Designing an antibody Fv against a polymerase nucleotidyl transferase domain

The target was a polymerase nucleotidyl transferase domain-containing protein from the Cyanobacteriota/Melainabacteria group.

Target sequence: MPKSKKIYSIEDIKNIIHSHEAVLQDKYKTVKFYLFGSYARGEQTAKSDIDLLVELEESISMFKFLDLEEDLEKIFGKKIDLGTPDSLKPYIKDSILKESITL

Starting antibody Fv: VH: QVQLVQSGAEVKKPGASVKVSCKVSGYTLTDEIIHWVRQAPGKGLEWMGGFDSPSGKKIYAQKFQGRVTMTEDTSTDTAYMELSSLRSEDTAVYYCATEDISNISSSFLDPWGQGTLVTVSS VL: QSVVTQPPSVSAAPGQKVTISCSGSSSNIRTGPVSWYQQLPGTAPKLLIYDNNKRPSGIPDRFSGSKSGTSATLGITGLQTGDEADYYCGTDDITGKQIVFGGGTKLTVL

The site centred on a target helix bearing hydrophobic M62, F63, F65 and L66 alongside charged K64, D67, E70 and D71. A loop from E58 to S61 led into it, and K27 to K29 and D86 to L88 flanked it. At the start, heavy-chain CDR-H1 and CDR-H2 surrounded F63, CDR-H3 lay along the loop, and light-chain CDR-L3 covered M62.

Nothing was tested in the laboratory: all structures and effects on binding were computed. Numbering runs sequentially along each chain rather than by an antibody scheme, and residues without a chain label belong to the target.

1. Heavy-chain I104->P/S107->R was predicted to impair binding severely relative to the starting design. In CDR-H3, the isoleucine had rested against Y28, K29 and K64 while its backbone hydrogen-bonded to that of S61, and the serine had also touched S61. The variant could not be placed reliably on the target. Proline lacks a backbone NH and arginine needs far more room than serine, so either might have disrupted the fit.

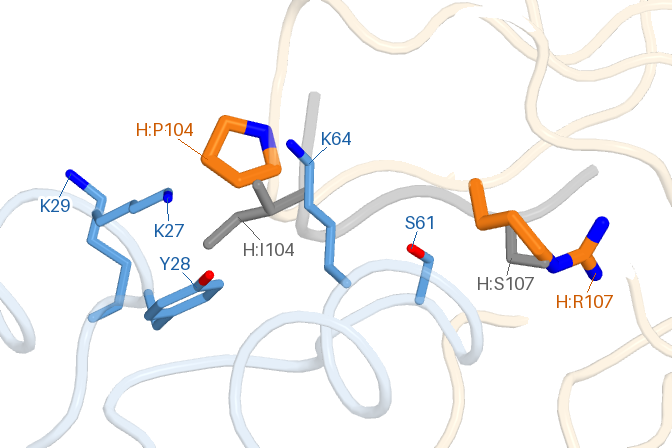
Heavy-chain I104->P/S107->R is shown near target Y28, K29, S61 and K64, with old side chains gray, new ones orange and target residues blue. Dashes in these pictures mark polar contacts in a single prediction; the text goes by what most predictions agree on, which may be fewer bonds.

2. Light-chain G32->S/I94->W, also made on the starting design, was predicted to impair binding greatly. The CDR-L1 glycine had only grazed S59, whereas the CDR-L3 isoleucine had lain against M62 and F65. No trustworthy model of the complex emerged. Tryptophan may have been too large for that hydrophobic patch, or CDR-L1 may have needed the backbone freedom of glycine.

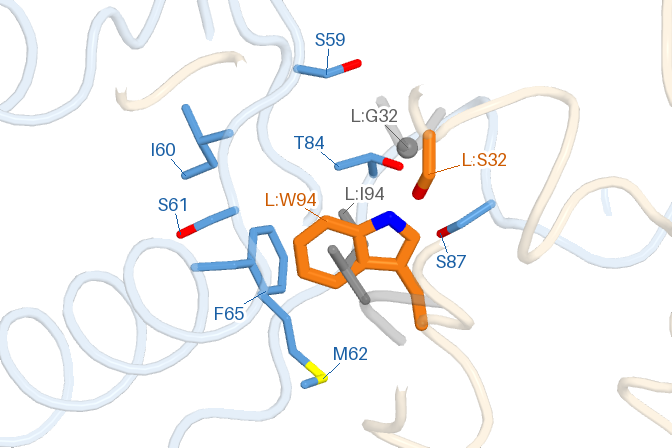
Light-chain G32->S/I94->W is shown with target S59, M62, F65 and their neighbours.

3. Heavy-chain K57->R/I101->T/light-chain K97->H was predicted to improve binding. The CDR-H2 arginine kept the lysine's salt bridges to D67 and E70 but leaned on L66 instead of F63. Its broad guanidinium group plausibly suited the neighbouring carboxylates. The CDR-H3 threonine, like the isoleucine, scarcely reached K64, and the CDR-L3 histidine stayed on L66 while giving up a salt bridge to E69. No single change could be credited, and all were carried forward in the best design so far.

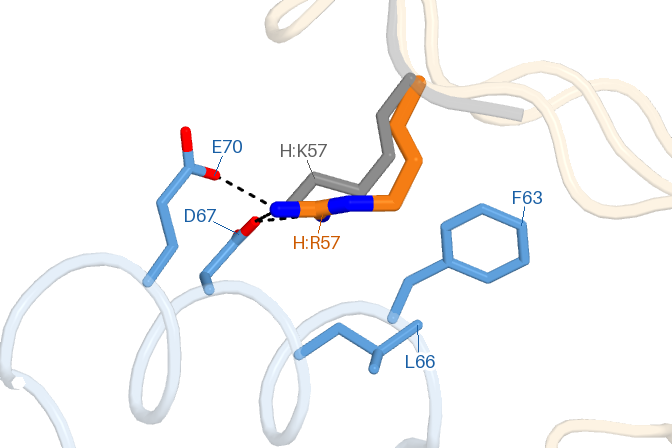
Heavy-chain K57->R is shown beside target F63, L66, D67 and E70.

4. With heavy-chain D52->Y/S55->R/S105->H, binding was predicted to be impaired. In CDR-H2, tyrosine stayed on F63 and replaced a like-charge approach to D67 with a hydrogen bond. Arginine, where serine had made no lasting contact, formed salt bridges with D67, E70 and D71, though close to positive K27 and K74. The CDR-H3 histidine lay against K29, E58 and S59 but lacked the serine's hydrogen bond to E58. Much of this looked favorable, so the contacts did not clearly explain the result.

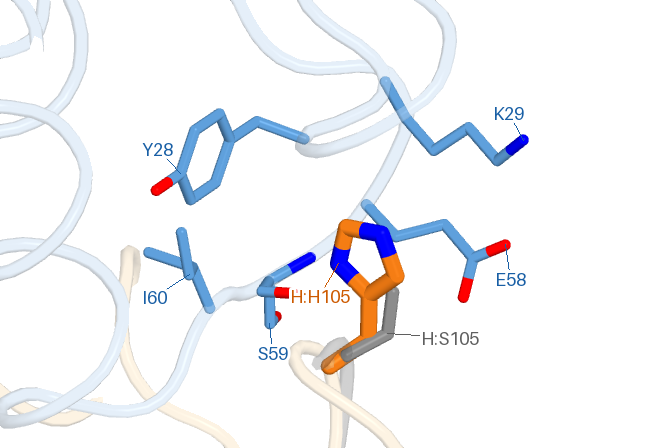
Heavy-chain S105->H is shown with target K29, E58 and S59.

5. Heavy-chain H35->Y/T101->Y/S105->Y was predicted to impair binding sharply. The CDR-H1 tyrosine kept the histidine's contact with F63, and heavy-chain Y101 engaged K64, which threonine had hardly reached. Heavy-chain Y105 touched K29 and E58 but gave up the serine's hydrogen bonds to E58 and the S59 backbone. Next door, heavy-chain I104 lost K29 and its backbone bond to S61. The added aromatic bulk may have pushed CDR-H3 out of position.

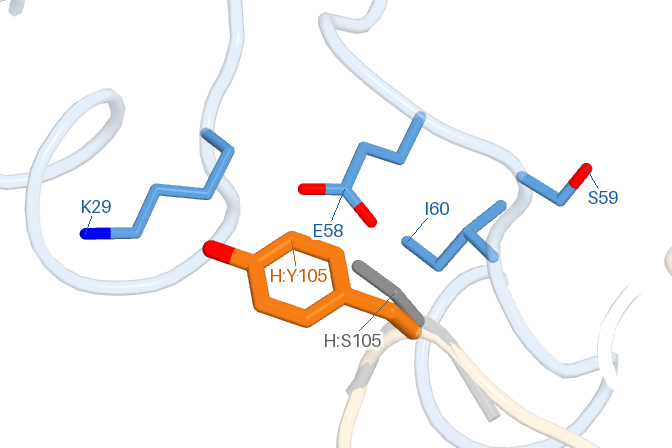
Heavy-chain S105->Y is shown beside target K29, E58, S59 and I60.

6. The changes heavy-chain R57->G/light-chain R30->T/I94->V were predicted to impair binding. Glycine removed the arginine's contact with L66 and its salt bridges to D67 and E70. In CDR-L1, threonine touched D86 without hydrogen-bonding to its backbone as arginine had, and light-chain T31 came away from D86 and S87. Valine reached I60 and M62 as well as F65, apparently too little to offset those losses.

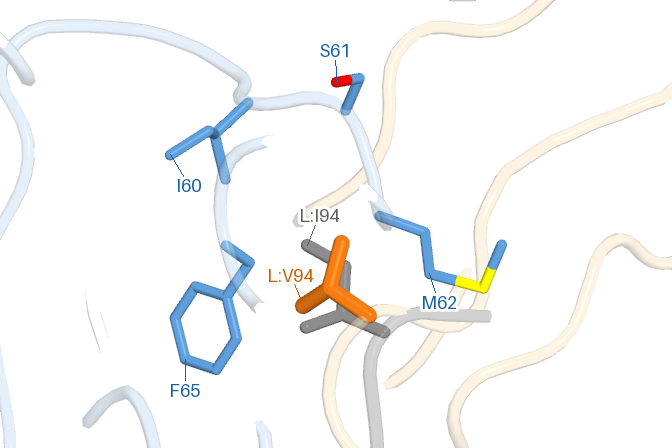
Light-chain I94->V is shown with target I60, S61, M62 and F65.

7. Heavy-chain E99->Q/light-chain H97->K left predicted binding essentially unchanged and was not kept. The CDR-H3 glutamine, like the glutamate, only brushed S61 and F63. The restored lysine lay on L66 as histidine had, without recovering its salt bridge to E69. Heavy-chain S105 lost its hydrogen bonds to E58 and S59, which suggested that such losses alone did not account for variants 4 and 5.

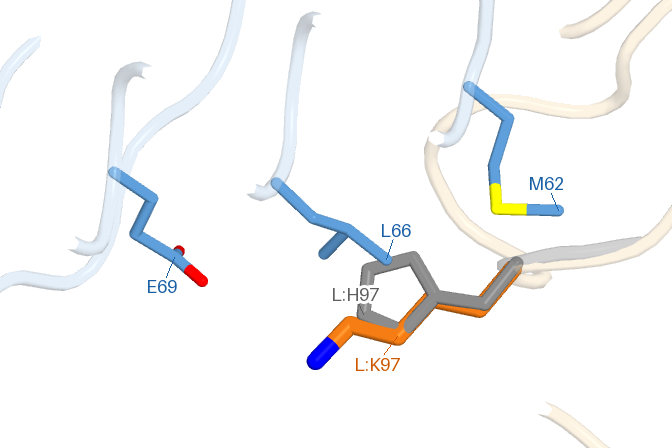
Light-chain H97->K is shown near target M62, L66 and E69.

8. For heavy-chain D52->Y/light-chain G32->N, the prediction was impaired binding. Tyrosine removed the negative charge near D67 and lay against F63 and K64, while asparagine lost the glycine's faint contact with S59. Contacts appeared elsewhere with M62, F63 and D67, but heavy-chain I104 lost its hold on Y28, K64 and the S61 backbone. Either larger side chain might have shifted the antibody at the expense of CDR-H3.

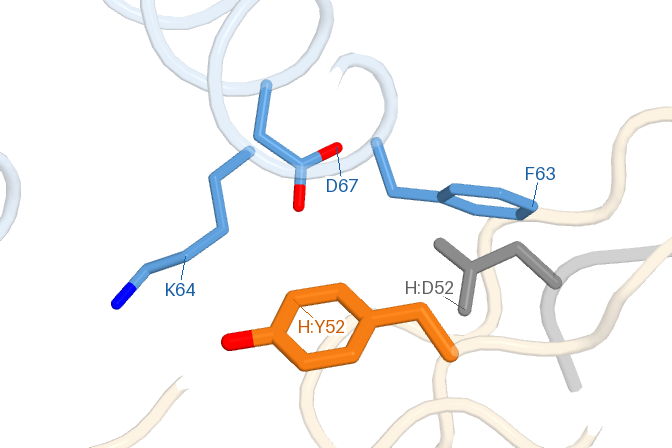
Heavy-chain D52->Y is shown beside target F63, K64 and D67.

9. Heavy-chain R57->L/S107->M/light-chain R30->Y was predicted to impair binding severely. The heavy-chain arginine had paired with D67 and E70, the serine had sat against S61, and the light-chain arginine had hydrogen-bonded to the D86 backbone. The modelled complex was too uncertain to reveal new contacts. Leucine cannot form salt bridges, and, as in variant 1, a long side chain at heavy-chain position 107 may have crowded the target loop.

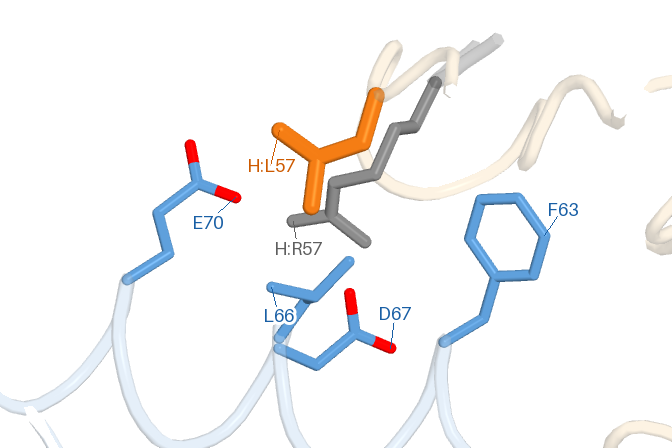
Heavy-chain R57->L is shown with target F63, L66, D67 and E70.

10. Light-chain S26->L/P33->S made no appreciable difference to predicted binding, so variant 3 remained the best design so far. In CDR-L1, leucine settled against S87 and K89, where serine had only skimmed the surface. The new serine made less contact with S59 than proline had, and light-chain I99 lost M62. Gains and losses may have cancelled, or these contacts may have mattered little.

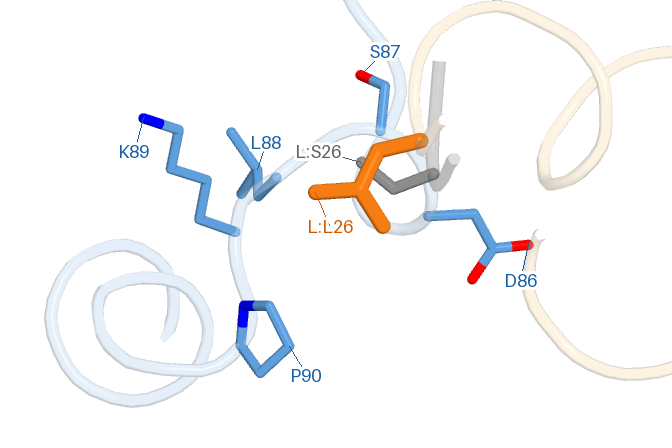
Light-chain S26->L is shown along target D86 to P90.

11. Heavy-chain S55->R/light-chain T95->P was predicted to improve binding and became the best design so far. Where serine had made no stable contact, arginine formed salt bridges with D67, E70 and D71 and hydrogen-bonded to Y28, despite nearby K27 and K74. The CDR-L3 proline rested on S87, which threonine had only grazed. CDR-H3 lost its bonds to the S59 and S61 backbones, but the backbones of heavy-chain D100, N103 and S106 now hydrogen-bonded to K64. Matching the acidic patch probably helped, although the same arginine had not been enough in variant 4 and the proline may have contributed.

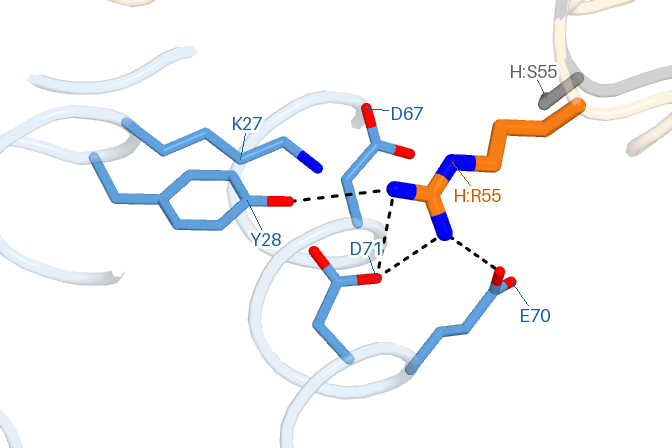
Heavy-chain S55->R is shown among target K27, Y28, D67, E70 and D71.

12. With heavy-chain R57->K/light-chain S26->Q/D92->Q, predicted binding was greatly impaired. Lysine kept the salt bridge to E70 but lost the arginine's contacts with D67 and L66 and its hydrogen bond to the F63 backbone. Light-chain Q26 added P90 to the existing S87 contact, and light-chain Q92 stayed on S61 and M62 while adding a hydrogen bond to the I60 backbone. The CDR-H3 backbone bonds to K64 disappeared, however, and this may have compounded the losses along the helix.

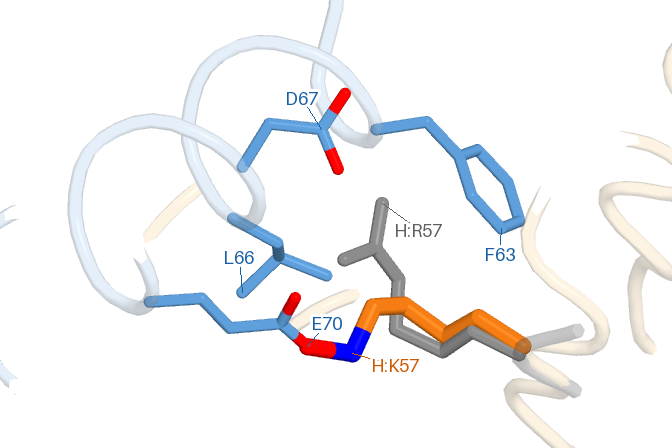
Heavy-chain R57->K is shown beside target F63, L66, D67 and E70.

13. Heavy-chain R57->I/light-chain H97->K was predicted to impair binding. Isoleucine touched F63 but replaced neither the arginine's contact with L66 nor its salt bridges to D67 and E70. Lysine, like histidine, lay on L66. Because that light-chain change had been part of neutral variant 7, losing the arginine was the likelier cause. Heavy-chain I104 regained its backbone bond to S61, evidently without making up the difference.

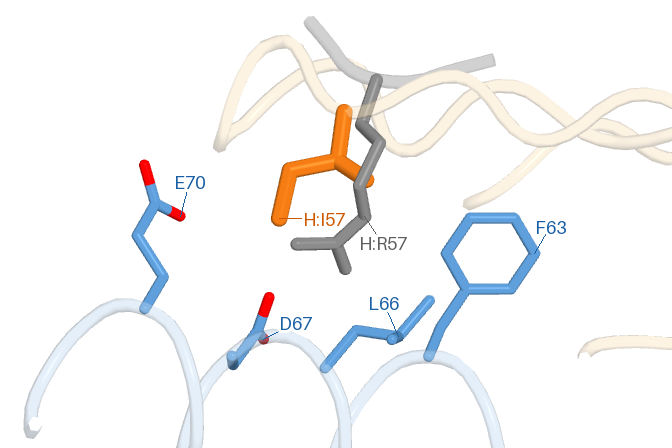
Heavy-chain R57->I is shown near target F63, L66, D67 and E70.

14. The pair heavy-chain D52->N/light-chain Q98->R was predicted to improve binding, and both changes were kept. Aspartate had sat on F63 with its charge close to that of D67. Asparagine, similar in size but neutral, stayed on F63 and hydrogen-bonded to D67, although heavy-chain R57 lost its salt bridge there. The CDR-L3 position hardly touched M62 before or after. Relief of charge repulsion was the simplest explanation, but the changes were not tested separately.

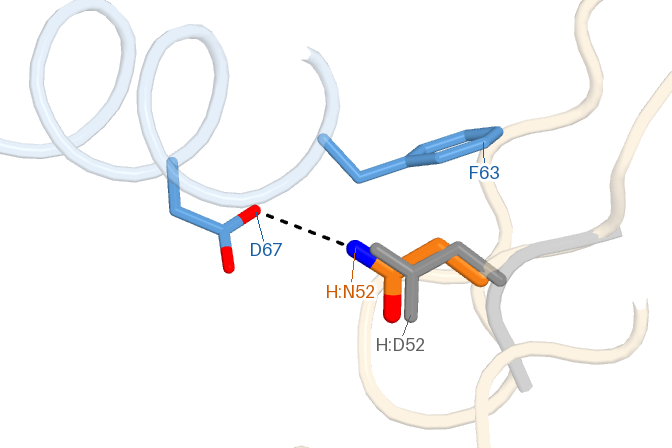
Heavy-chain D52->N is shown with target F63 and D67.

15. Heavy-chain I33->V/N52->Y was predicted to impair binding relative to variant 14. The shorter CDR-H1 side chain still touched F63, and tyrosine preserved the asparagine's contact with F63 and hydrogen bond to D67. Elsewhere, heavy-chain I59 lost M62, and K64 lost a salt bridge from heavy-chain E99 and a backbone bond from heavy-chain D100, while gaining one from heavy-chain T101. Every variant with tyrosine at heavy-chain position 52 had fared worse, which suggested that the ring was too bulky, though it never came alone.

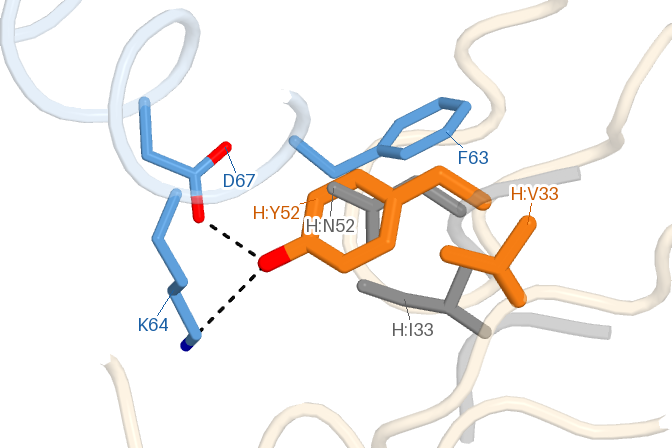
Heavy-chain I33->V/N52->Y is shown beside target F63, K64 and D67.

The best design overall was variant 14, which carried heavy-chain D52->N/S55->R/K57->R/I101->T and light-chain T95->P/K97->H/Q98->R. It was predicted to bind far better than the starting design, and its interface was modelled with confidence.

Final design: VH: QVQLVQSGAEVKKPGASVKVSCKVSGYTLTDEIIHWVRQAPGKGLEWMGGFNSPRGRKIYAQKFQGRVTMTEDTSTDTAYMELSSLRSEDTAVYYCATEDTSNISSSFLDPWGQGTLVTVSS VL: QSVVTQPPSVSAAPGQKVTISCSGSSSNIRTGPVSWYQQLPGTAPKLLIYDNNKRPSGIPDRFSGSKSGTSATLGITGLQTGDEADYYCGTDDIPGHRIVFGGGTKLTVL

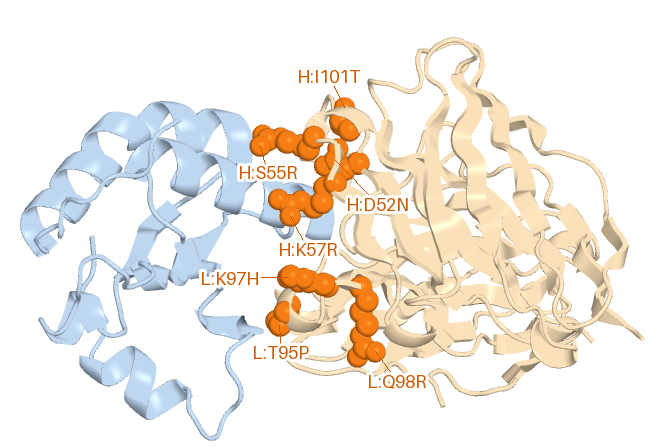
The whole final complex is shown with the target pale blue, the binder pale orange and the side chains that differ from the start as orange spheres.

Taken together, the predictions favored a binder that covered the hydrophobic face of the target helix and complemented the acids beside it. Heavy-chain I33, H35, W47 and I59 and light-chain I94 supplied aliphatic or aromatic surfaces for M62, F63 and F65, while light-chain D92 hydrogen-bonded to the M62 backbone. In the heavy chain, the favored CDR-H2 had a compact, neutral hydrogen-bonding residue at position 52, arginine at 55 facing D67, E70 and D71, and arginine at 57, which finally lay across F63 and L66. The favored CDR-H3 kept heavy-chain I104 against Y28, K29, I60 and K64, held small serines at its positions 105 and 107, and met K64 with backbone groups and heavy-chain E99.

Because changes always came in groups, the cautions remained inferences. The predictions argued against replacing heavy-chain R57, and against tyrosine at heavy-chain position 52, proline at 104 or large side chains at 105 and 107. They also disfavored enlarging light-chain G32 or placing tryptophan at light-chain position 94. On this surface, matching charge while preserving the fit of the loops was generally predicted to serve better than adding aromatic bulk.